The target is a bacterial transcriptional regulator of the Rrf2 family.

Target sequence: MQLTSGADYGLRGLLYLAGQPLGRLVVAAEIAEAEEMPEYFFSKIFQHLAKAGIVNSVRGSSGGFSLARPSNEITVLEAIEAIEGPINMGKCVIAPESCKKSDTCPFHKFLKEGKDSLSSVLGKYTLADALRYSQSLEHRTDA

Starting binder sequence: MERRLEGLSERDFREMADRALRDIAALLRYYPEDDPRAVALRRIAAELREVLRRGFEEENAERLLRLAWRVDKMQREHRAERAA

Predicted starting complex, target first:
Amino acid sequence: MQLTSGADYGLRGLLYLAGQPLGRLVVAAEIAEAEEMPEYFFSKIFQHLAKAGIVNSVRGSSGGFSLARPSNEITVLEAIEAIEGPINMGKCVIAPESCKKSDTCPFHKFLKEGKDSLSSVLGKYTLADALRYSQSLEHRTDA
Amino acid sequence: MERRLEGLSERDFREMADRALRDIAALLRYYPEDDPRAVALRRIAAELREVLRRGFEEENAERLLRLAWRVDKMQREHRAERAA
Repeated sequence: MQLTSGADYGLRGLLYLAGQPLGRLVVAAEIAEAEEMPEYFFSKIFQHLAKAGIVNSVRGSSGGFSLARPSNEITVLEAIEAIEGPINMGKCVIAPESCKKSDTCPFHKFLKEGKDSLSSVLGKYTLADALRYSQSLEHRTDA
Repeated sequence: MERRLEGLSERDFREMADRALRDIAALLRYYPEDDPRAVALRRIAAELREVLRRGFEEENAERLLRLAWRVDKMQREHRAERAA
């Protein structure tokens, strides 16, 4: 499994928001410049996150984005799935009807177990955990 | 279920490319033909048109993001230059 650039940068944008006071509205341009991405791209990704209840989106000249819940209540798993959809280990796992051999494929069981394990791990960590770890790395060494 | 590549729908993909091309056209009005910025912008525009021609595929979505960022950066630098 490989995260797309969209998921990678979406998570970085969420981490940026997690470092802000809860409820602070941050315009897309601020996040886009900090993460070196097109502003339009961040706006589209964050619209998906807003639809999933992860961020608030406020329109207008004084608008922007903020976390919709405290960072310790937003899992890494739900953030990834809001951007990319359900974690995908193969068509047989996420859409069995699209695989002509899904009922008889012995590898379906193994791939599903893999997906469930990955989801379990990513569901244990929150944006607050990611923020604390990121800050810990910044203070360990100068390198 | 709507297909997404790099978090973008096909509509988002085409809209982003079209917006980048319009931004290039606007920027090119400010630079002489031989200006390195104008040369770079024309090259980016050619690449964006090729991305649109090849269609909504994974490698094209990634390429679109990089090209759009370059245009966005140049536009921001232009606005900052004029505001100073």

Nothing here rests on binding measurements; every structure and every effect is a prediction.

## Trial 1: Position 76

What does changing the binder's Arg76 to Ala, in helix 3, do? Predicted affinity stays about the same. Neither the starting design nor the variant is placed reliably on the target, so there are no contacts to compare. The starting design remains the parent.

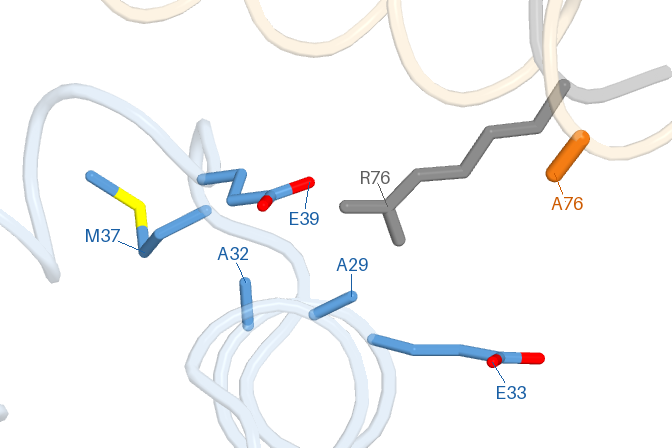
Arg76 to Ala near target Ala32, Glu33 and Met37, with the old side chain gray, the new one orange and target residues blue. Each close-up shows one of several predicted models, with close polar atoms joined by dashes; the text follows the consensus of the predictions, so the two can differ.

## Trial 2: Positions 6 and 12

How does the binder fare with Glu6 to Tyr, in a loop, and Asp12 to Tyr, in helix 1? Predicted affinity falls. Aromatic rings replace both acids, but the binding position is still uncertain, so contacts cannot explain the loss.

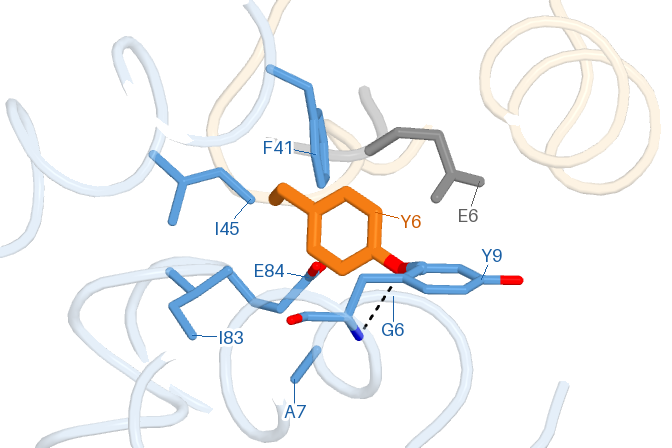
Glu6 to Tyr near target Gly6, Tyr9, Phe41 and Ile83.

## Trial 3: Positions 15 and 16

What follows from Glu15 to Gln and Met16 to Glu in helix 1? The variant is expected to be a weaker binder. The pair shifts a negative charge along the helix and removes a hydrophobic side chain, though no dependable model shows which matters.

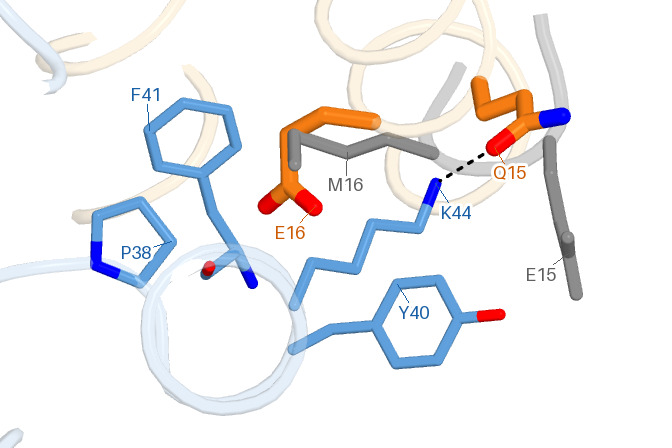
Met16 to Glu and Glu15 to Gln near target Pro38, Tyr40, Phe41 and Lys44.

## Trial 4: Position 76

What about Arg76 to Asn? Predicted affinity is essentially unchanged. Like alanine, the neutral amide leaves the binder without a well-defined place on the target, and the parent stays as it is.

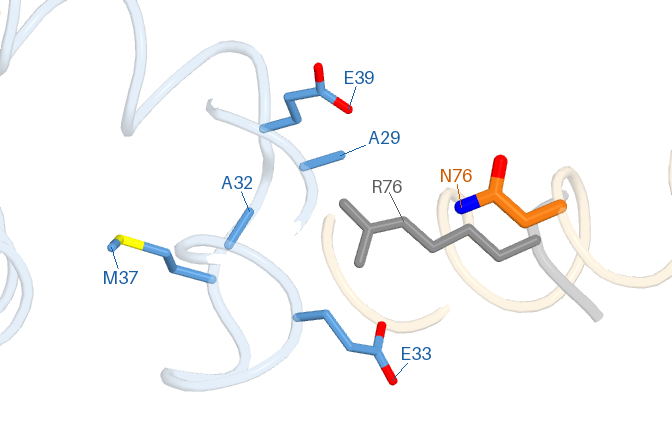
Arg76 to Asn near target Ala32, Glu33 and Met37.

## Trial 5: Positions 65 and 72

What happens with Leu65 to Phe and Asp72 to Phe in helix 3? Predicted affinity rises sharply, and this variant becomes the parent. A well-defined complex now appears. Phe65 lies against target Ser5, Gly6, Tyr9, Phe41 and Ile45, while Phe72 rests on target Glu36, Met37 and Pro38.

Two turns apart, the rings share a face of the helix and probably anchor it by burying nonpolar surface. Removing an acid beside target Glu36 may also help. The credit belongs to the pair.

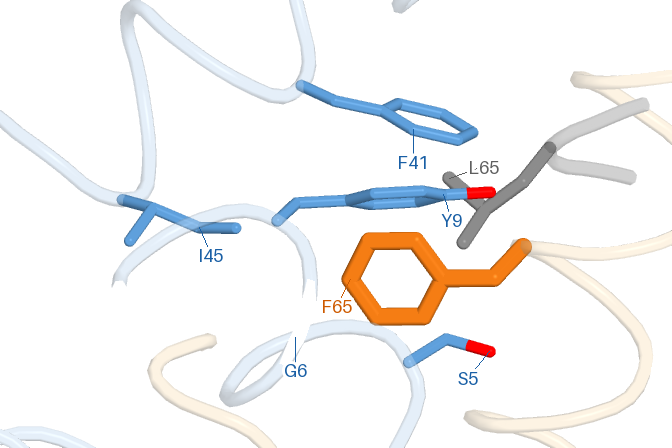
Leu65 to Phe with target Ser5, Gly6, Tyr9, Phe41 and Ile45.

## Trial 6: Position 12

How does Asp12 to Ser affect the parent? It is expected to reduce affinity. Asp12 forms a salt bridge with target Lys44, whereas serine only touches that lysine. Losing the complementary charge is the likely cost.

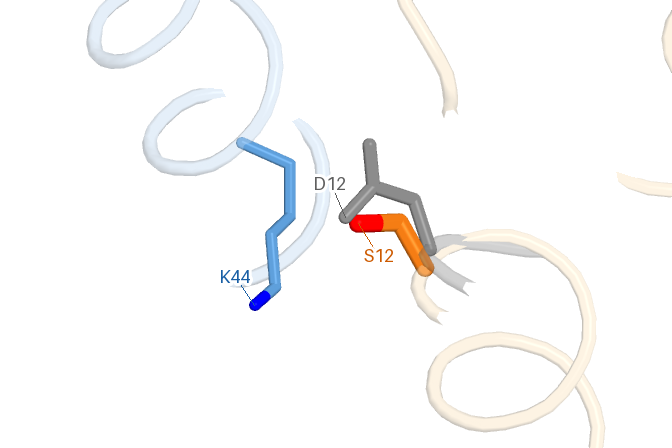
Asp12 to Ser with target Lys44.

## Trial 7: Positions 6 and 12

What comes of Glu6 to Gln together with Asp12 to Glu? Predicted affinity increases, and both mutations enter the parent. Gln6 gains a hydrogen bond to target Thr4 and closer contact with Gly6, keeping the bond to the Gly6 backbone but losing the one to Ser5.

Glu12 keeps a negative charge against target Lys44, though without the salt bridge, and binder Arg4 loses a hydrogen bond to target His48. These mixed changes do not clearly explain the gain.

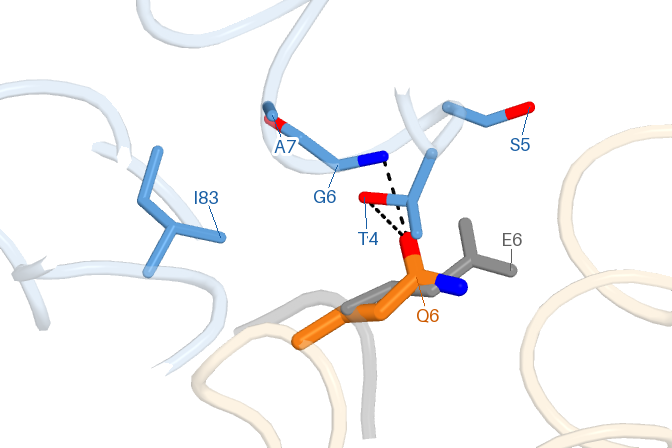
Glu6 to Gln with target Thr4, Ser5 and Gly6.

## Trial 8: Positions 62 and 76

What is the effect of Glu62 to Gln and Arg76 to Thr in helix 3? The result is a large predicted loss, with no reliable complex. In the parent, Glu62 hydrogen-bonds to the side chain and backbone of target Ser5, and Arg76 forms salt bridges with target Glu33 and Glu36.

Glutamine is a poorer hydrogen-bond acceptor and threonine has no charge, so either could be responsible. The earlier neutral results at position 76 came from a binder with no settled interface.

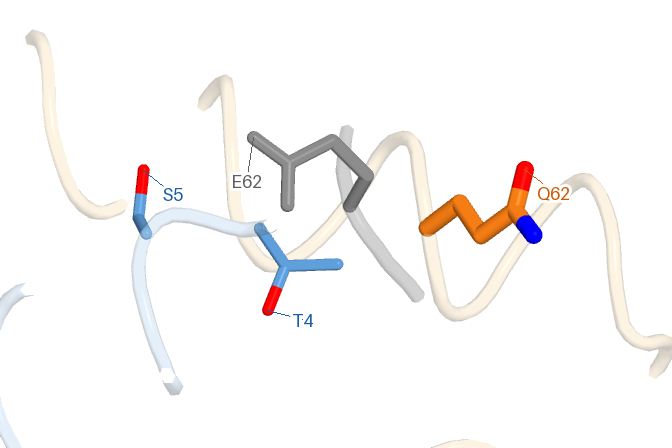
Glu62 to Gln with target Thr4 and Ser5.

## Trial 9: Positions 62 and 65

How do Glu62 to Tyr and Phe65 to Tyr play out? Predicted affinity falls steeply, and the binder's placement becomes uncertain. Tyr62 removes the carboxylate that bonds to target Ser5. Tyr65 adds a hydroxyl that may be hard to accommodate near target Tyr9 and Phe41.

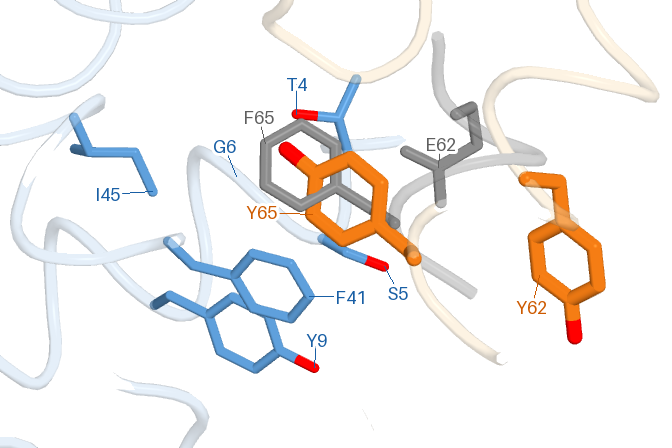
Phe65 to Tyr and Glu62 to Tyr near target Ser5, Tyr9 and Phe41.

## Trial 10: Position 69

What does Trp69 to Ser, in helix 3, bring? This variant is expected to be a stronger binder and becomes the parent. Tryptophan leans on target Pro38, while serine hydrogen-bonds to the backbone of target Glu36. The smaller residue may let the helix settle better between its phenylalanines.

Elsewhere, binder Leu8 meets target Phe41, Glu12 bonds to target His48, and Arg4 no longer sits near the like-charged target Lys51. Gln6 trades its Thr4 hydrogen bond and close Gly6 contact for a bond to the target's Ser5 backbone.

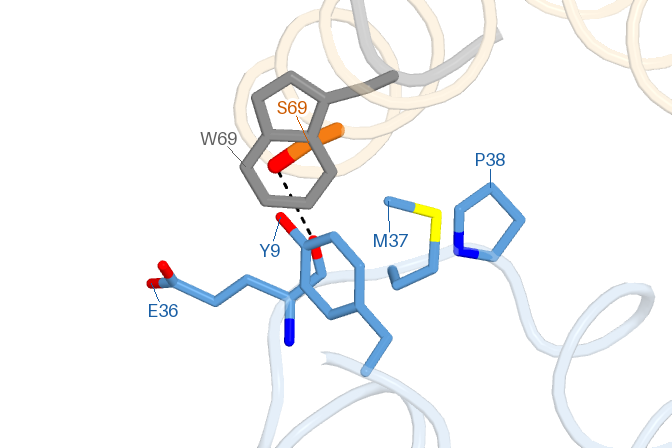
Trp69 to Ser with target Glu36, Met37 and Pro38.

## Trial 11: Positions 65 and 72

Where do Phe65 to His and Phe72 to Val lead? They are expected to reduce affinity greatly, and no dependable complex remains. Histidine is more polar against target Tyr9, Met37 and Phe41. Valine is probably too short to cover target Ala32, Glu33 and Glu36 through Pro38 as Phe72 does.

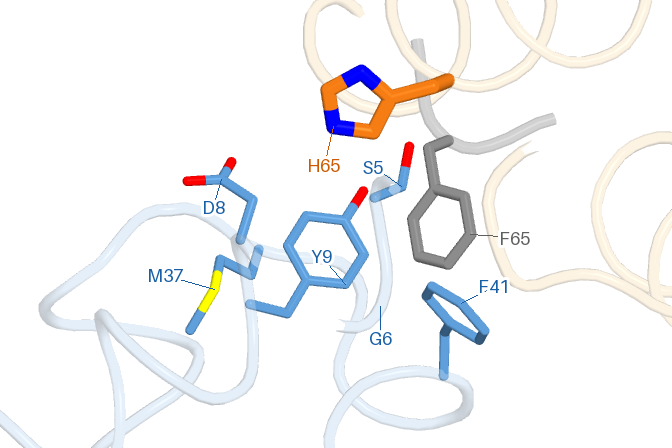
Phe65 to His near target Tyr9, Met37 and Phe41.

## Trial 12: Positions 65 and 72

And Phe65 to Met with Phe72 to Lys? Predicted affinity decreases sharply. Met65 keeps the ring's contacts except target Gly6, and Lys72 loses target Ala32. Lys72 and Arg76 gain salt bridges to target Glu33, but binder Lys73 loses its bridge to Glu36. Flexible chains and new charge pairs seem poor substitutes for the rings.

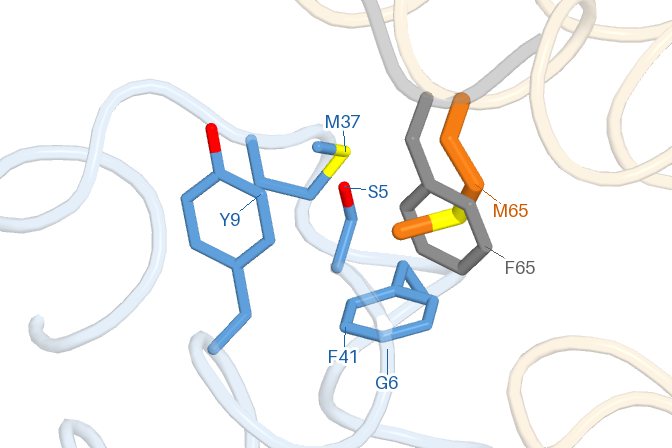
Phe65 to Met with target Ser5, Gly6, Tyr9, Met37 and Phe41.

## Trial 13: Positions 49 and 72

What results from Arg49 to Lys, in helix 2, and Phe72 to Glu? A large predicted loss follows, and the binder has no clear position. Arg49 makes no consistent target contact, so suspicion falls on Glu72, which replaces a ring with an acid beside target Glu33 and Glu36.

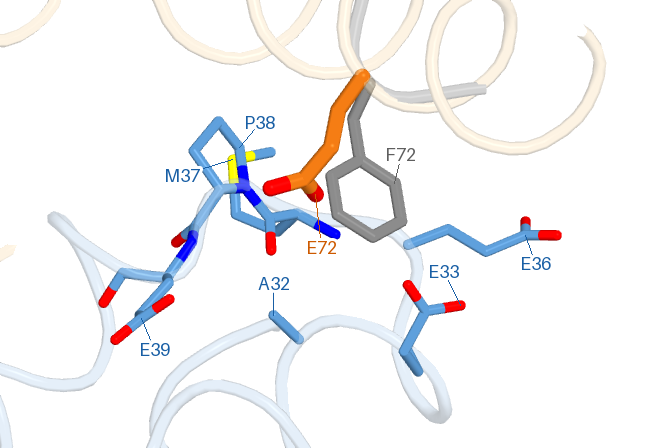
Phe72 to Glu, overlaid on the parent's pose, near target Glu33, Glu36, Met37 and Pro38.

## Trial 14: Positions 12 and 19

How does the binder respond to Glu12 to Leu and Arg19 to Asn in helix 1? It is expected to be a much weaker binder, with no trustworthy placement. Leucine can neither complement target Lys44 nor keep the hydrogen bond to His48. Asparagine may be too short to reach target Tyr40 as Arg19 does.

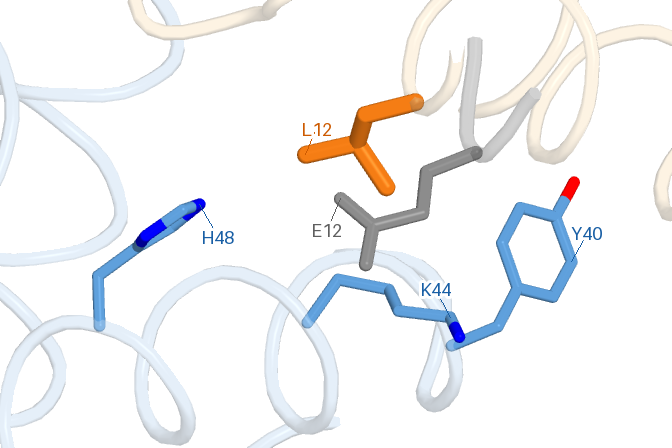
Glu12 to Leu near target Tyr40, Lys44 and His48.

## Trial 15: Position 58

What does Glu58 to Arg, in helix 3, do? Predicted affinity falls a long way. Glu58 only grazes target Thr4, arginine makes no lasting contact, and binder Arg76 gains a salt bridge to target Glu33. The contacts do not account for so large a loss.

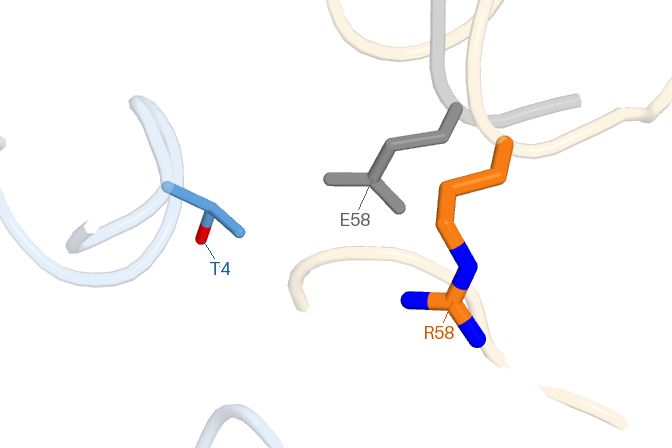
Glu58 to Arg near target Thr4.

## Trial 16: Positions 12 and 72

What happens with Glu12 to Met and Phe72 to Ile? Predicted affinity decreases greatly, and the binder shifts. Met12 still touches target Lys44 but loses the His48 bond, and Ile72 reaches only target Pro38. Binder Met16 leaves target Tyr40, while Ser69 and Lys73 lose contacts with target Glu36. Hydrophobic character alone appears insufficient for this pair.

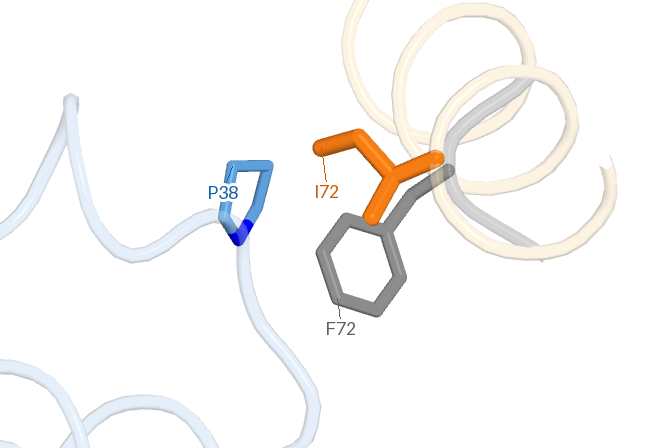
Phe72 to Ile with target Pro38, the parent overlaid on the new pose.

## Trial 17: Positions 6 and 69

How do Gln6 to Glu and Ser69 to Gln fare? The pair brings a large predicted loss. Both keep their contacts, and Gln69 adds target Met37. Binder Arg4 also gains bonds to the backbone of target Ala82 and Ile83, and Arg76 meets target Glu33.

However, binder Leu8 leaves target Phe41, and Glu62 loses its hydrogen bonds to target Ser5. The restored charge or the longer side chain may be unsettling these neighboring contacts.

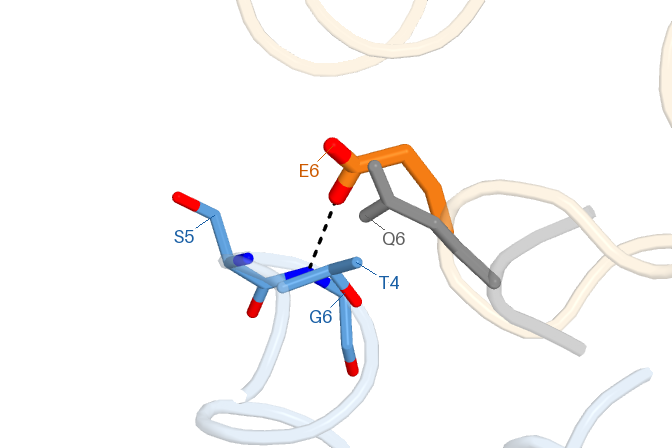
Gln6 to Glu with target Thr4, Ser5 and Gly6.

## Trial 18: Positions 6 and 8

What comes of Gln6 to Phe and Leu8 to Phe in the loop? They are expected to reduce affinity substantially. Phe8 extends from target Phe41 to Lys44 and Ile45, but Phe6 makes only glancing contacts and loses the bonds to the target's Ser5 and Gly6 backbone. Binder Arg4 and Glu15 also leave target His48 and Tyr40, respectively. These losses probably outweigh the added packing.

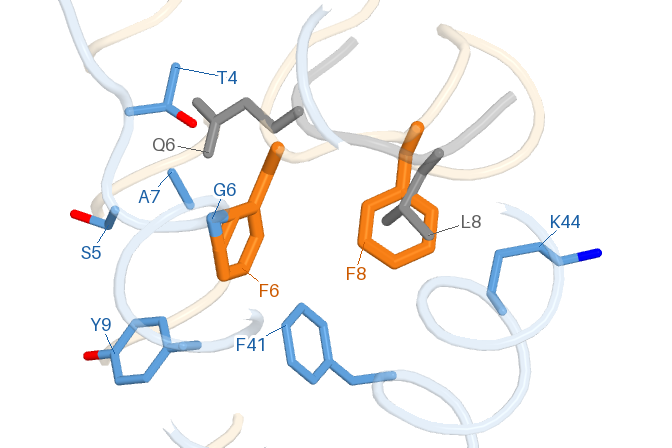
Gln6 to Phe and Leu8 to Phe near target Ser5, Gly6, Phe41 and Lys44.

## What the predictions favor

The best design comes from trial 10 and carries Glu6 to Gln, Asp12 to Glu, Leu65 to Phe, Trp69 to Ser and Asp72 to Phe. It is expected to be a far stronger binder than the starting design.

Final binder sequence: MERRLQGLSEREFREMADRALRDIAALLRYYPEDDPRAVALRRIAAELREVLRRGFEEENAERLFRLASRVFKMQREHRAERAA

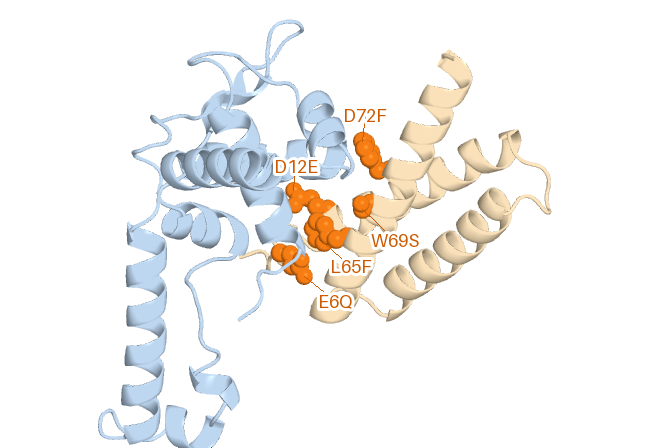
The final complex, with the target pale blue, the binder pale orange and side chains that differ from the start as orange spheres.

The predictions favor phenylalanine at binder position 65, against target Tyr9, Met37 and Phe41, and at 72, across target Ala32, Glu33 and Glu36 through Pro38. Between them, a small serine at 69 suits the target's Glu36 backbone.

Around this core, the favored design offers hydrogen bonds from Gln6 and Glu62 to the target's Ser5 region, and an acid at 12 facing target Lys44 and His48. Its basic Lys73, Arg76 and Arg79 meet target Glu33 and Glu36, while Leu8, Glu15, Met16 and Arg19 cover target Tyr40 and Phe41.

The predictions argue against replacing either phenylalanine, removing the acid at 12 or 62, putting arginine at 58, or placing bulky rings at 6 or 69. Most of that evidence comes from paired mutations, so the cost of each alone is less certain.